Designing a minibinder for the antitoxin HigA-1

The target, antitoxin HigA-1 from Corynebacterium: MSNSLTTTDTNNHADTEITPAPHPGEILALEFLEPMNLTQYRLAQDIGVAESQISKLIHGKISLTAPLAVRLAAYFGNSAEFWSGIQQSYDLFHARLTIDVSNIPTRKIA

The starting binder, 82 residues long: MMSFEEKVEEVVKEVIEELKKEKPAIYYMFLPPVVNKFSILILSDDKGKSLLIKINAEKLKEKEDKLREVLKEILEIAFKML

In silico complex, binder last:
């Protein structure tokens, strides 16, 4: 079940959807591969990784590591920080859902 | 002559830079173009939050006479969510 927000006033906001960014594998599949008509096999071959690694990433079975971020950034012409940032945001979002910090004191360094 | 896509991207850049004055740790990127959609990823660098914004291009073009106003409203909603 998605916790996404979608505007209900389509006439004022051009049918805009605003959602938390999904797992980086879903971003890769739906926002890069699918629109570019690019297969997982061709991506894997072109960036020098196993196709199974791309498949596992896309299905959310593995995290997007820094080495993979560097390879994807080189290929798509964006930054490794873009890819790593999506993974970090995903990890922090889910960590905040599960970790109760109400009993952790804040210690300041004076 | 600037295309509609280029005009949208220019306006989005302008609005985001205006909104970043209150939240300077924001990073954004336009995702690869697809038919009938503008997609923007916005990241809060210091909070570990990210949002994906998808705007229907045909519907946005129908509002081209008030493009900046419409985009600003969309982006303000996104910034409140960060």
């Amino acid at each position: 079940m998605s916790n996404s927000l979608t505007t209900t006033d389509t006439n004022n906001h051009a049918d805009t959807e605003i959602t938390p960014a999904p797992h980086p594998g879903e971003i890769l599949a739906l926002e890069f591969l699918e629109p570019m008509n690019l297969t997982q096999y061709r991506l894997a071959q072109d960036i020098g990784v196993a196709e199974s690694q791309i498949s596992k990433l896309i299905h959310g079975k593995i995290s997007l590591t820094a080495p993979l971020a560097v390879r994807l950034a080189a290929y798509f012409g964006n930054s490794a920080e873009f890819w790593s940032g999506i993974q970090q945001s995903y990890d922090l979002f889910h960590a905040r859902l599960t970790i109760d910090v109400s009993n952790i004191p804040t210690r300041k360094i004076a | 002559m600037m295309s509609f896509e280029e005009k949208v991207e220019e306006v989005v850049k302008e609005v985001i830079e205006e909104l970043k004055k209150e939240k300077p740790a924001i990073y954004y990127m336009f995702l690869p173009p697809v038919v009938n959609k503008f997609s923007i990823l916005i990241l809060s660098d210091d909070k570990g939050k990210s949002l994906l914004i998808k705007i229907n291009a045909e519907k946005l073009k129908e509002k081209e006479d008030k493009l900046r106003e419409v985009l600003k409203e969309i982006l303000e909603i996104a910034f409140k969510m960060l």

The binder's third strand pairs with the target's backbone between Ala14 and Ala21. Its first two strands and a loop face a helical surface that includes target Glu31, Phe32, Pro35, Phe82 and Ile86, while its helices meet the target's N-terminal stretch.

All structures and binding effects here are predicted by computation, not measured in a laboratory. Each step makes replacements in the best binder so far, called the incumbent, and is compared with it.

Step 1. Problem: What follows from changing glycine 48 to asparagine, leucine 51 to proline and asparagine 56 to proline? Solution: The variant ranks worse, with no reliable placement on the target. In the incumbent, Gly48 hydrogen-bonds to target Ser89, Leu51 rests on target Ile18, and Asn56 pairs with the backbone of target Ala14. Proline lacks a backbone NH, so these prolines plausibly disrupt the third strand.

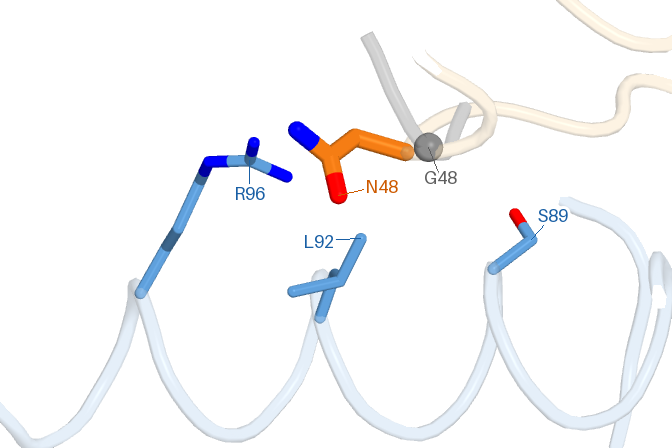
Glycine 48 to asparagine, overlaid on the incumbent's pose near target Ser89, Leu92 and Arg96, with the old side chain gray, the new orange and the target blue. Here and below, any dashes link polar atoms that lie close in one sampled model; the description keeps to bonds found in a majority of the models.

Step 2. Problem: How does the binder fare with leucine 52 to methionine, isoleucine 53 to threonine and leucine 60 to glutamate? Solution: It ranks far worse, and its position becomes uncertain. Leu52 pairs with target Thr19, while Ile53 and Leu60 cover target Ile18 and Ala14. Polar side chains probably suit those nonpolar contacts poorly.

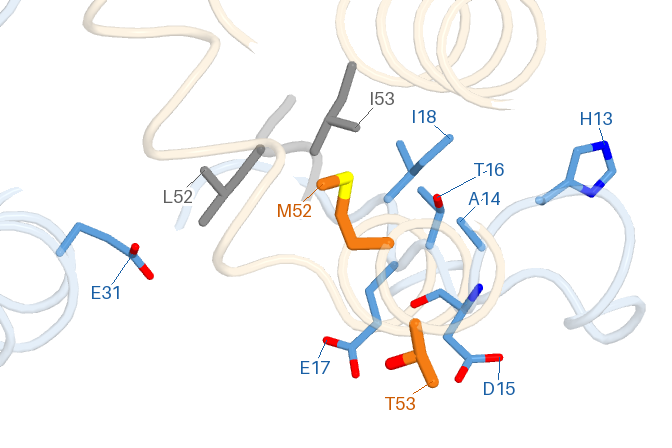
Leucine 52 to methionine and isoleucine 53 to threonine, overlaid on the incumbent's pose beside target His13 to Ile18.

Step 3. Problem: What about asparagine 56 to tyrosine with alanine 78 to leucine? Solution: The pair is predicted to be strongly deleterious, leaving no dependable pose. Asn56 pairs with target Ala14, and Ala78, in the third helix, only grazes target Ile18. Either larger side chain might crowd its surroundings.

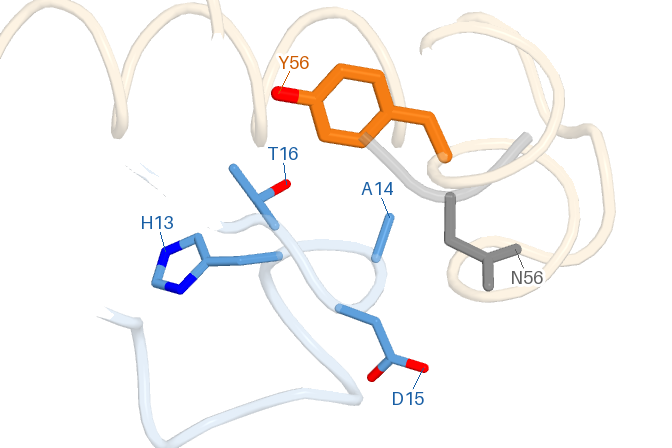
Asparagine 56 to tyrosine, overlaid on the incumbent's pose near target His13 to Thr16.

Step 4. Problem: What comes of leucine 31 to phenylalanine and aspartate 45 to threonine? Solution: The modelled interaction gets much stronger, and this becomes the incumbent. In the first strand, binder Phe31 keeps leucine's contacts with target Glu31 and Phe32 but leaves Phe82. Thr45 brushes target Gln88, where aspartate had no lasting contact. Binder Tyr27, Met29 and Ile41's predecessor Leu41 gain packing on target Glu81, Phe32 and Ile27, respectively, while binder Pro32 and Lys47 lose contacts. The ring may help seat the sheet on this aromatic patch, though neither replacement is tested alone.

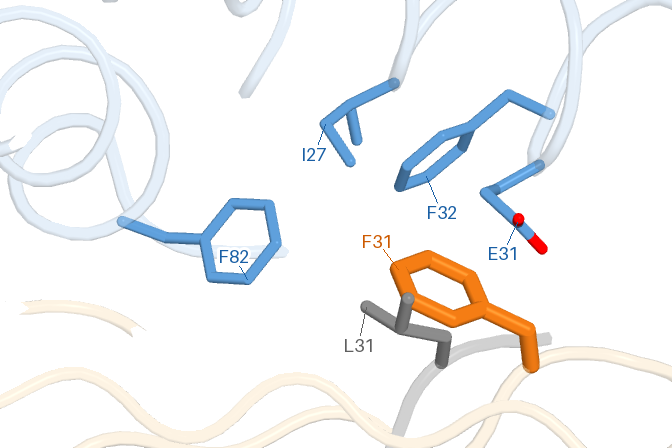
Leucine 31 to phenylalanine, with target Ile27, Glu31, Phe32 and Phe82.

Step 5. Problem: Where do leucine 43 to phenylalanine and lysine 59 to glutamate lead? Solution: The design ranks far worse and cannot be placed with confidence. Leu43, in the second strand, lies on target Phe82 and Gly85; Lys59, in the second helix, lies on target Ala14 and Asp15. Glutamate might be repelled by that aspartate.

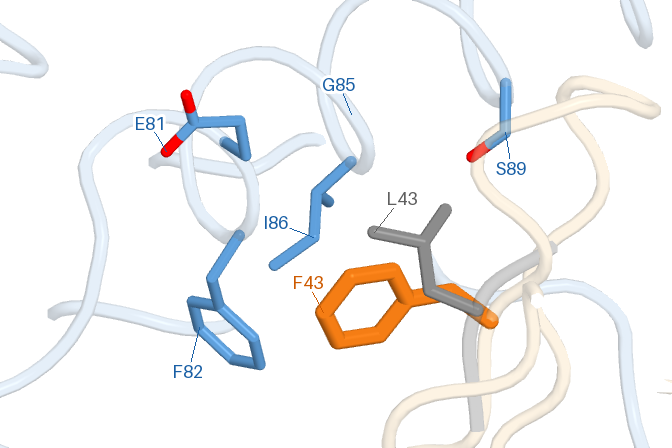
Leucine 43 to phenylalanine, overlaid on the incumbent's pose near target Phe82, Gly85 and Ile86.

Step 6. Problem: How does the third strand respond to lysine 49 to glutamate and serine 50 to asparagine? Solution: They are predicted to destabilize the complex greatly. Glu49 loses lysine's light touch on target Ser89. Asn50 still pairs with target Ala21 but bonds to the backbone of Ser89, and the binder shifts, taking Met29 off target Phe32 and Phe82. Serine's small size may matter here.

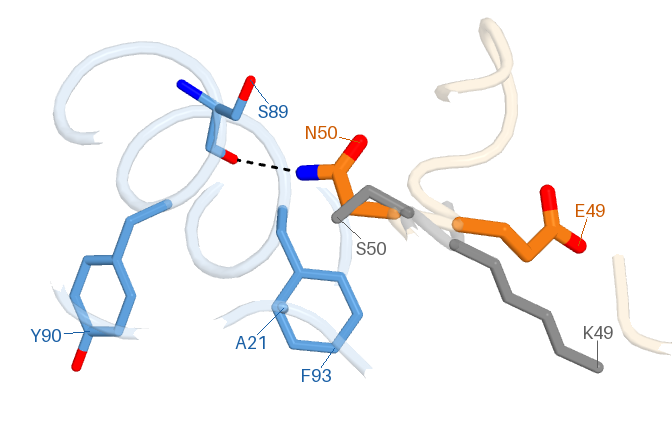
Serine 50 to asparagine and lysine 49 to glutamate near target Ala21 and Ser89, with the old binder overlaid on the new pose.

Step 7. Problem: What is the effect of valine 34 to histidine, valine 35 to lysine and lysine 49 to threonine? Solution: The variant ranks better and takes over as incumbent. In the binder's loop, His34 keeps valine's contact with target Pro35 and adds target Glu34. Lys35 forms a salt bridge to that glutamate, where valine had no lasting partner. Thr49 only skims the target, so charge pairing in the loop is the likelier explanation.

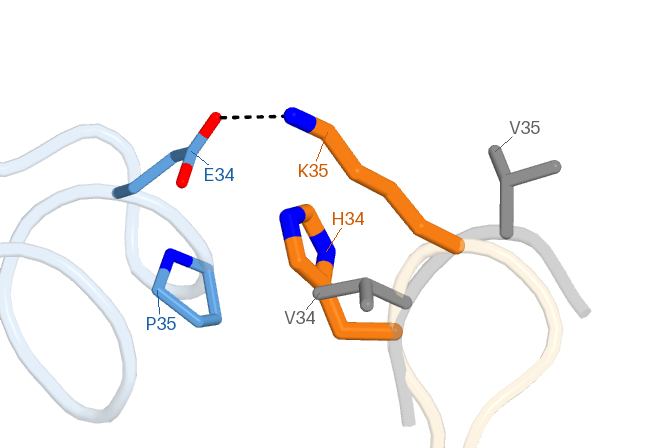
Valine 34 to histidine and valine 35 to lysine, with target Glu34 and Pro35.

Step 8. Problem: What happens with methionine 29 to valine and isoleucine 55 to methionine? Solution: The modelled interaction gets much weaker. Met29, in the first strand, spans target Phe32 and Phe82, whereas valine reaches only Phe82. Position 55 stays on target Thr16, so the lost reach is the more apparent cause.

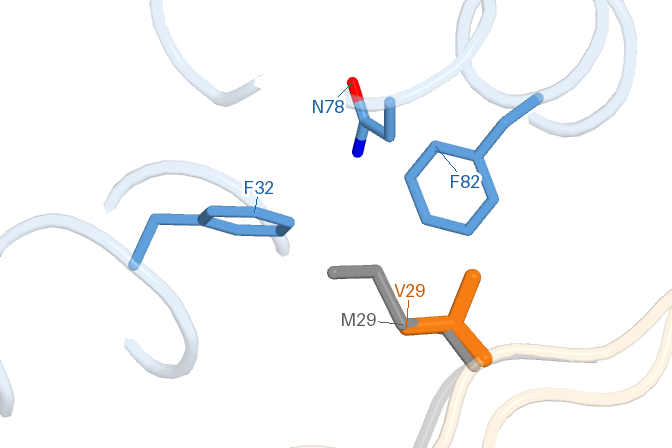
Methionine 29 to valine, with target Phe32, Asn78 and Phe82.

Step 9. Problem: How do leucine 41 to isoleucine and lysine 54 to arginine compare? Solution: They are predicted to be about neutral, and the incumbent stays. Ile41, in the second strand, covers target Ile27, Phe82 and Ile86 as leucine does. Arg54 retains the backbone pairing with target Glu17 and the salt bridge to target Glu31. Both preserve the original chemistry.

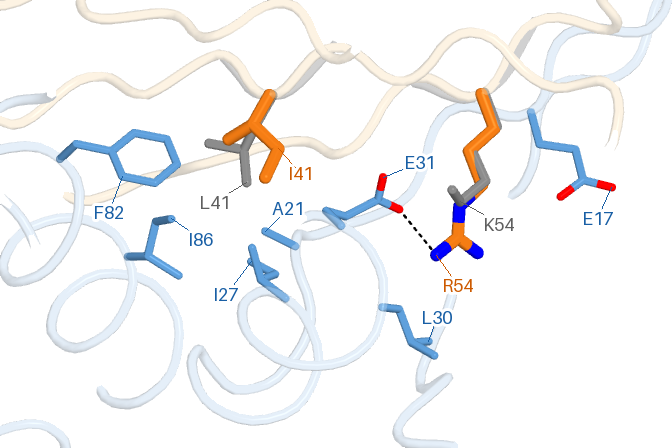
Lysine 54 to arginine and leucine 41 to isoleucine, with target Glu17, Ile27, Glu31, Phe82 and Ile86.

Step 10. Problem: What results from serine 39 to tyrosine and lysine 63 to phenylalanine? Solution: This design ranks worse. In the second strand, Tyr39 leans on target Glu31 without serine's hydrogen bond. In the second helix, Phe63 cannot supply lysine's bond to the backbone of target Asn11. Binder His34 gains a bond to Glu31, but Lys54 loses its salt bridge there. These polar sites seem to prefer the original donors.

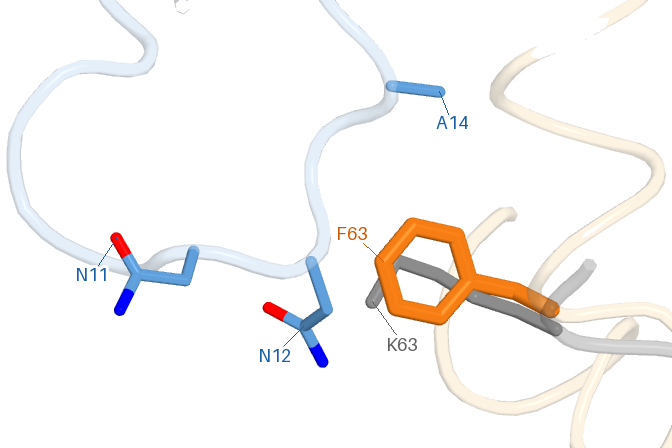
Lysine 63 to phenylalanine, with target Asn11, Asn12 and Ala14.

Step 11. Problem: What do histidine 34 to aspartate, leucine 52 to glutamate and asparagine 56 to tyrosine do? Solution: Together they are predicted to be highly deleterious. Asp34 sits near target Glu34, which loses its bridge to binder Lys35, and Glu52 approaches target Glu31. Both invite repulsion. Tyr56 also moves the backbone pairing from target Ala14 to Asp15, so the blame may be shared.

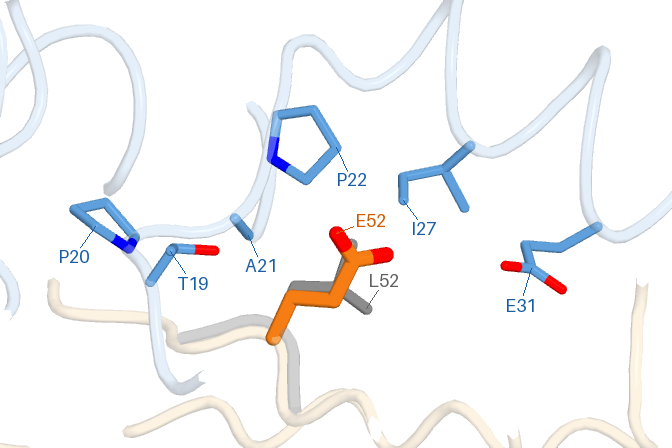
Leucine 52 to glutamate, with target Thr19, Pro22 and Glu31.

Step 12. Problem: And serine 39 to leucine, glycine 48 to serine and serine 50 to histidine? Solution: The binder ranks far worse, with no convincing pose. Leucine cannot reproduce Ser39's hydrogen bond to target Glu31. The other replacements add bulk beside target Ser89, which Gly48 grazes and Ser50 bonds to, so crowding is possible.

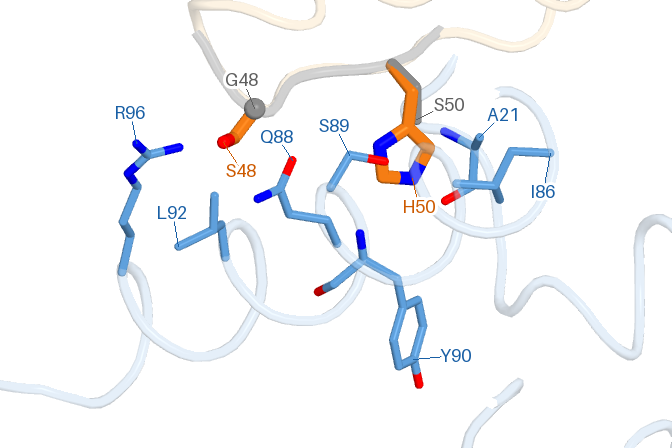
Serine 50 to histidine and glycine 48 to serine, overlaid on the incumbent's pose near target Ala21, Ser89 and Leu92.

Step 13. Problem: What follows from lysine 35 to glutamate, leucine 43 to asparagine and threonine 49 to lysine? Solution: The modelled interaction weakens. Binder Glu35 puts a like charge beside target Glu34 in place of the salt bridge, a likely cost. Asn43 stays on target Gly85 and bonds to the backbone of target Phe82. Lys49 barely reaches target Ser89, which loses its bond to binder Ser50.

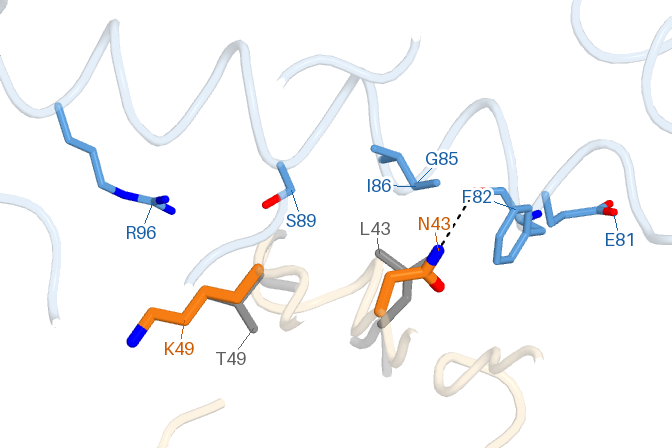
Leucine 43 to asparagine and threonine 49 to lysine, with target Phe82, Gly85 and Ser89.

Step 14. Problem: How does the complex take serine 50 to tryptophan and lysine 59 to phenylalanine? Solution: It is predicted to be much less stable. Trp50 spreads over target Ala21, Pro22, Ile86, Ser89 and Tyr90 but gives up serine's bond to Ser89. Phe59 moves from target Ala14 to Asp15, as does binder Asn56, and binder Ile55 and Leu60 lose their packing. The added surface apparently cannot offset this disturbance.

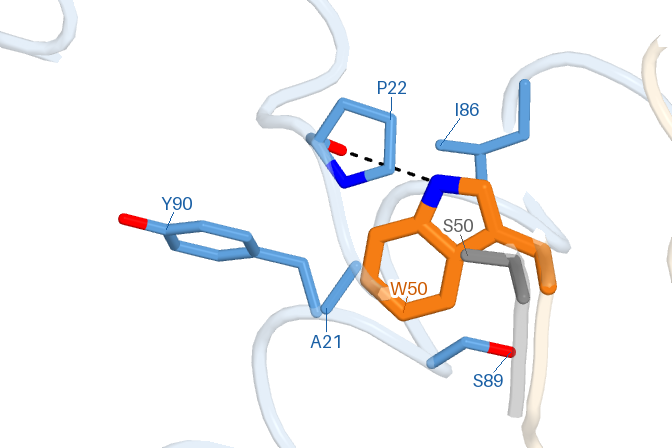
Serine 50 to tryptophan, with target Ala21, Pro22, Ile86, Ser89 and Tyr90.

Step 15. Problem: What about phenylalanine 31 to threonine with lysine 35 to arginine? Solution: The pair ranks worse. Arg35 preserves the salt bridge to target Glu34, but Thr31 leaves target Phe32 and only skims target Glu31 and Pro35. That points to the missing ring.

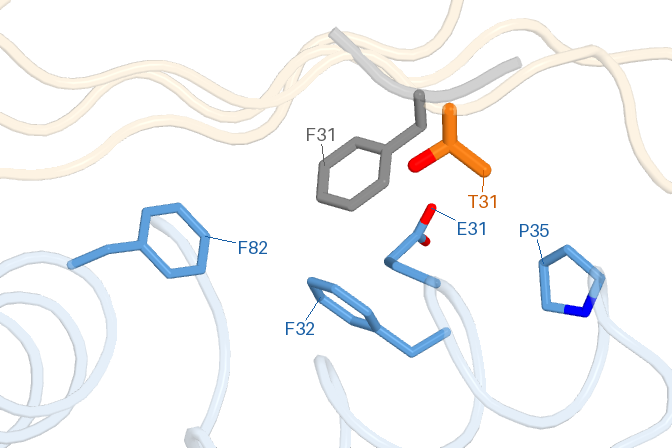
Phenylalanine 31 to threonine, with target Glu31, Phe32, Pro35 and Phe82.

Step 16. Problem: What comes of leucine 43 to phenylalanine and glutamate 73 to serine? Solution: The ranking is essentially unchanged, so the incumbent remains. Phe43 extends leucine's packing on target Gly85 to Phe82 and Ile86. Ser73, in the third helix, hydrogen-bonds to target His13 as glutamate does. Phenylalanine is evidently tolerable here, which suggests that Glu59 is the problem in step 5.

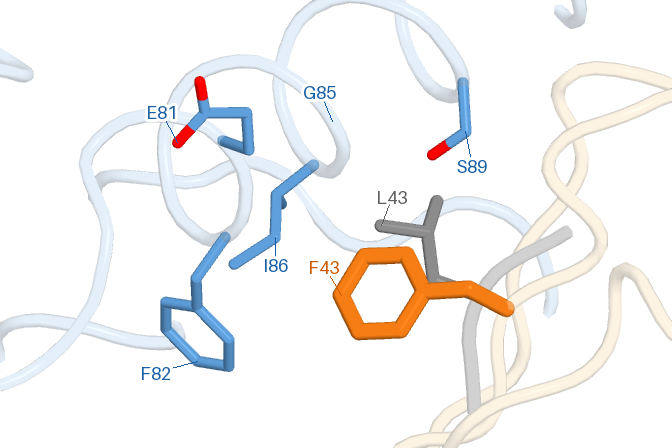
Leucine 43 to phenylalanine, with target Phe82, Gly85 and Ile86.

Step 17. Problem: Where do leucine 52 to asparagine and lysine 54 to threonine lead? Solution: The predicted interaction is far weaker. Both positions keep their backbone pairing, but Asn52 loses the packing on target Pro22, and Thr54 loses the salt bridge to target Glu31. Strand pairing appears to need side-chain support.

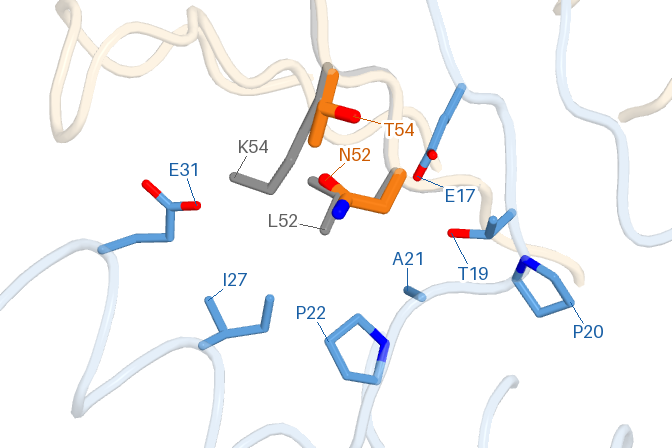
Leucine 52 to asparagine and lysine 54 to threonine, with target Glu17, Thr19, Pro22 and Glu31.

Step 18. Problem: What is the effect of leucine 41 to isoleucine and leucine 52 to tyrosine? Solution: They are predicted to be beneficial, giving a new incumbent. Ile41 keeps leucine's contacts. Tyr52 retains those with target Thr19 and Pro22, adds packing on target Ala21, Ile27 and Glu31, and hydrogen-bonds to Glu31. Binder Lys54 switches its salt bridge to target Glu17. Since Ile41 is part of the neutral pair in step 9, tyrosine probably supplies the gain.

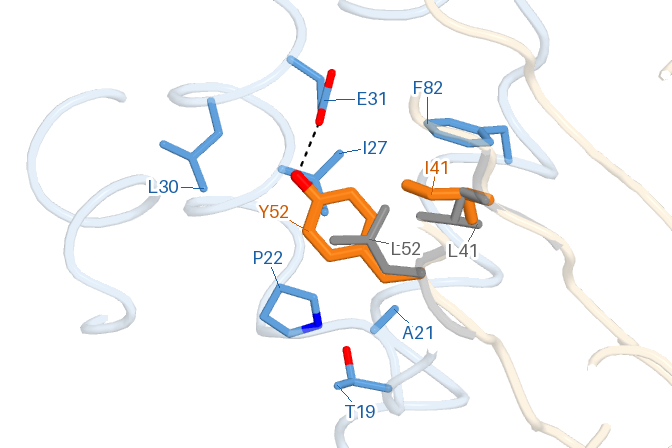
Leucine 52 to tyrosine and leucine 41 to isoleucine, with target Ala21, Pro22, Ile27, Glu31 and Phe82.

The best design carries the replacements from steps 4, 7 and 18. It ranks far better than the start, and its interface is predicted with confidence.

Its sequence: MMSFEEKVEEVVKEVIEELKKEKPAIYYMFFPPHKNKFSIIILSTDKGTSLYIKINAEKLKEKEDKLREVLKEILEIAFKML

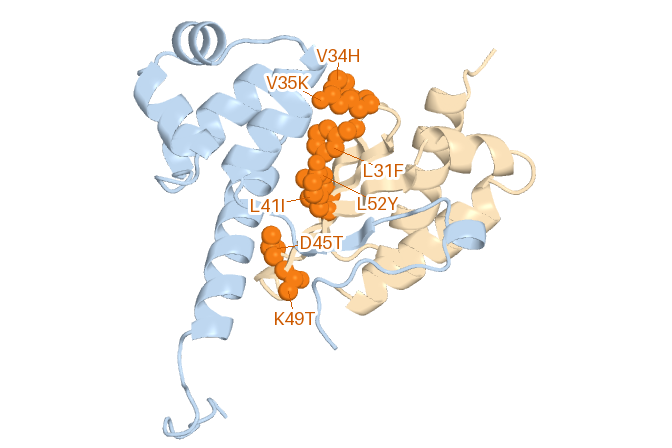
The final complex, with the target pale blue, the binder pale orange and side chains that differ from the start as orange spheres.

The predictions favor a binder whose strand, at positions 50 to 56, pairs with the target's backbone from Ala14 to Ala21. Along it they favor a small serine at 50, nonpolar residues at 51 and 53 over target Ile18, tyrosine at 52 reaching target Glu31, and a positive side chain at 54.

On the helical surface, they favor a long methionine at binder position 29 and an aromatic ring at 31 against target Phe32, with nonpolar residues at 41 and 43 near target Phe82. The polar contacts call for histidine at 34 and a positive charge at 35 beside target Glu34, plus hydrogen-bond donors at 39 and 63.

They disfavor prolines in the pairing strand, extra bulk at 50, tyrosine at 56, and acidic side chains near target Asp15, Glu31 or Glu34. Because replacements are always tested in groups, each preference remains an inference.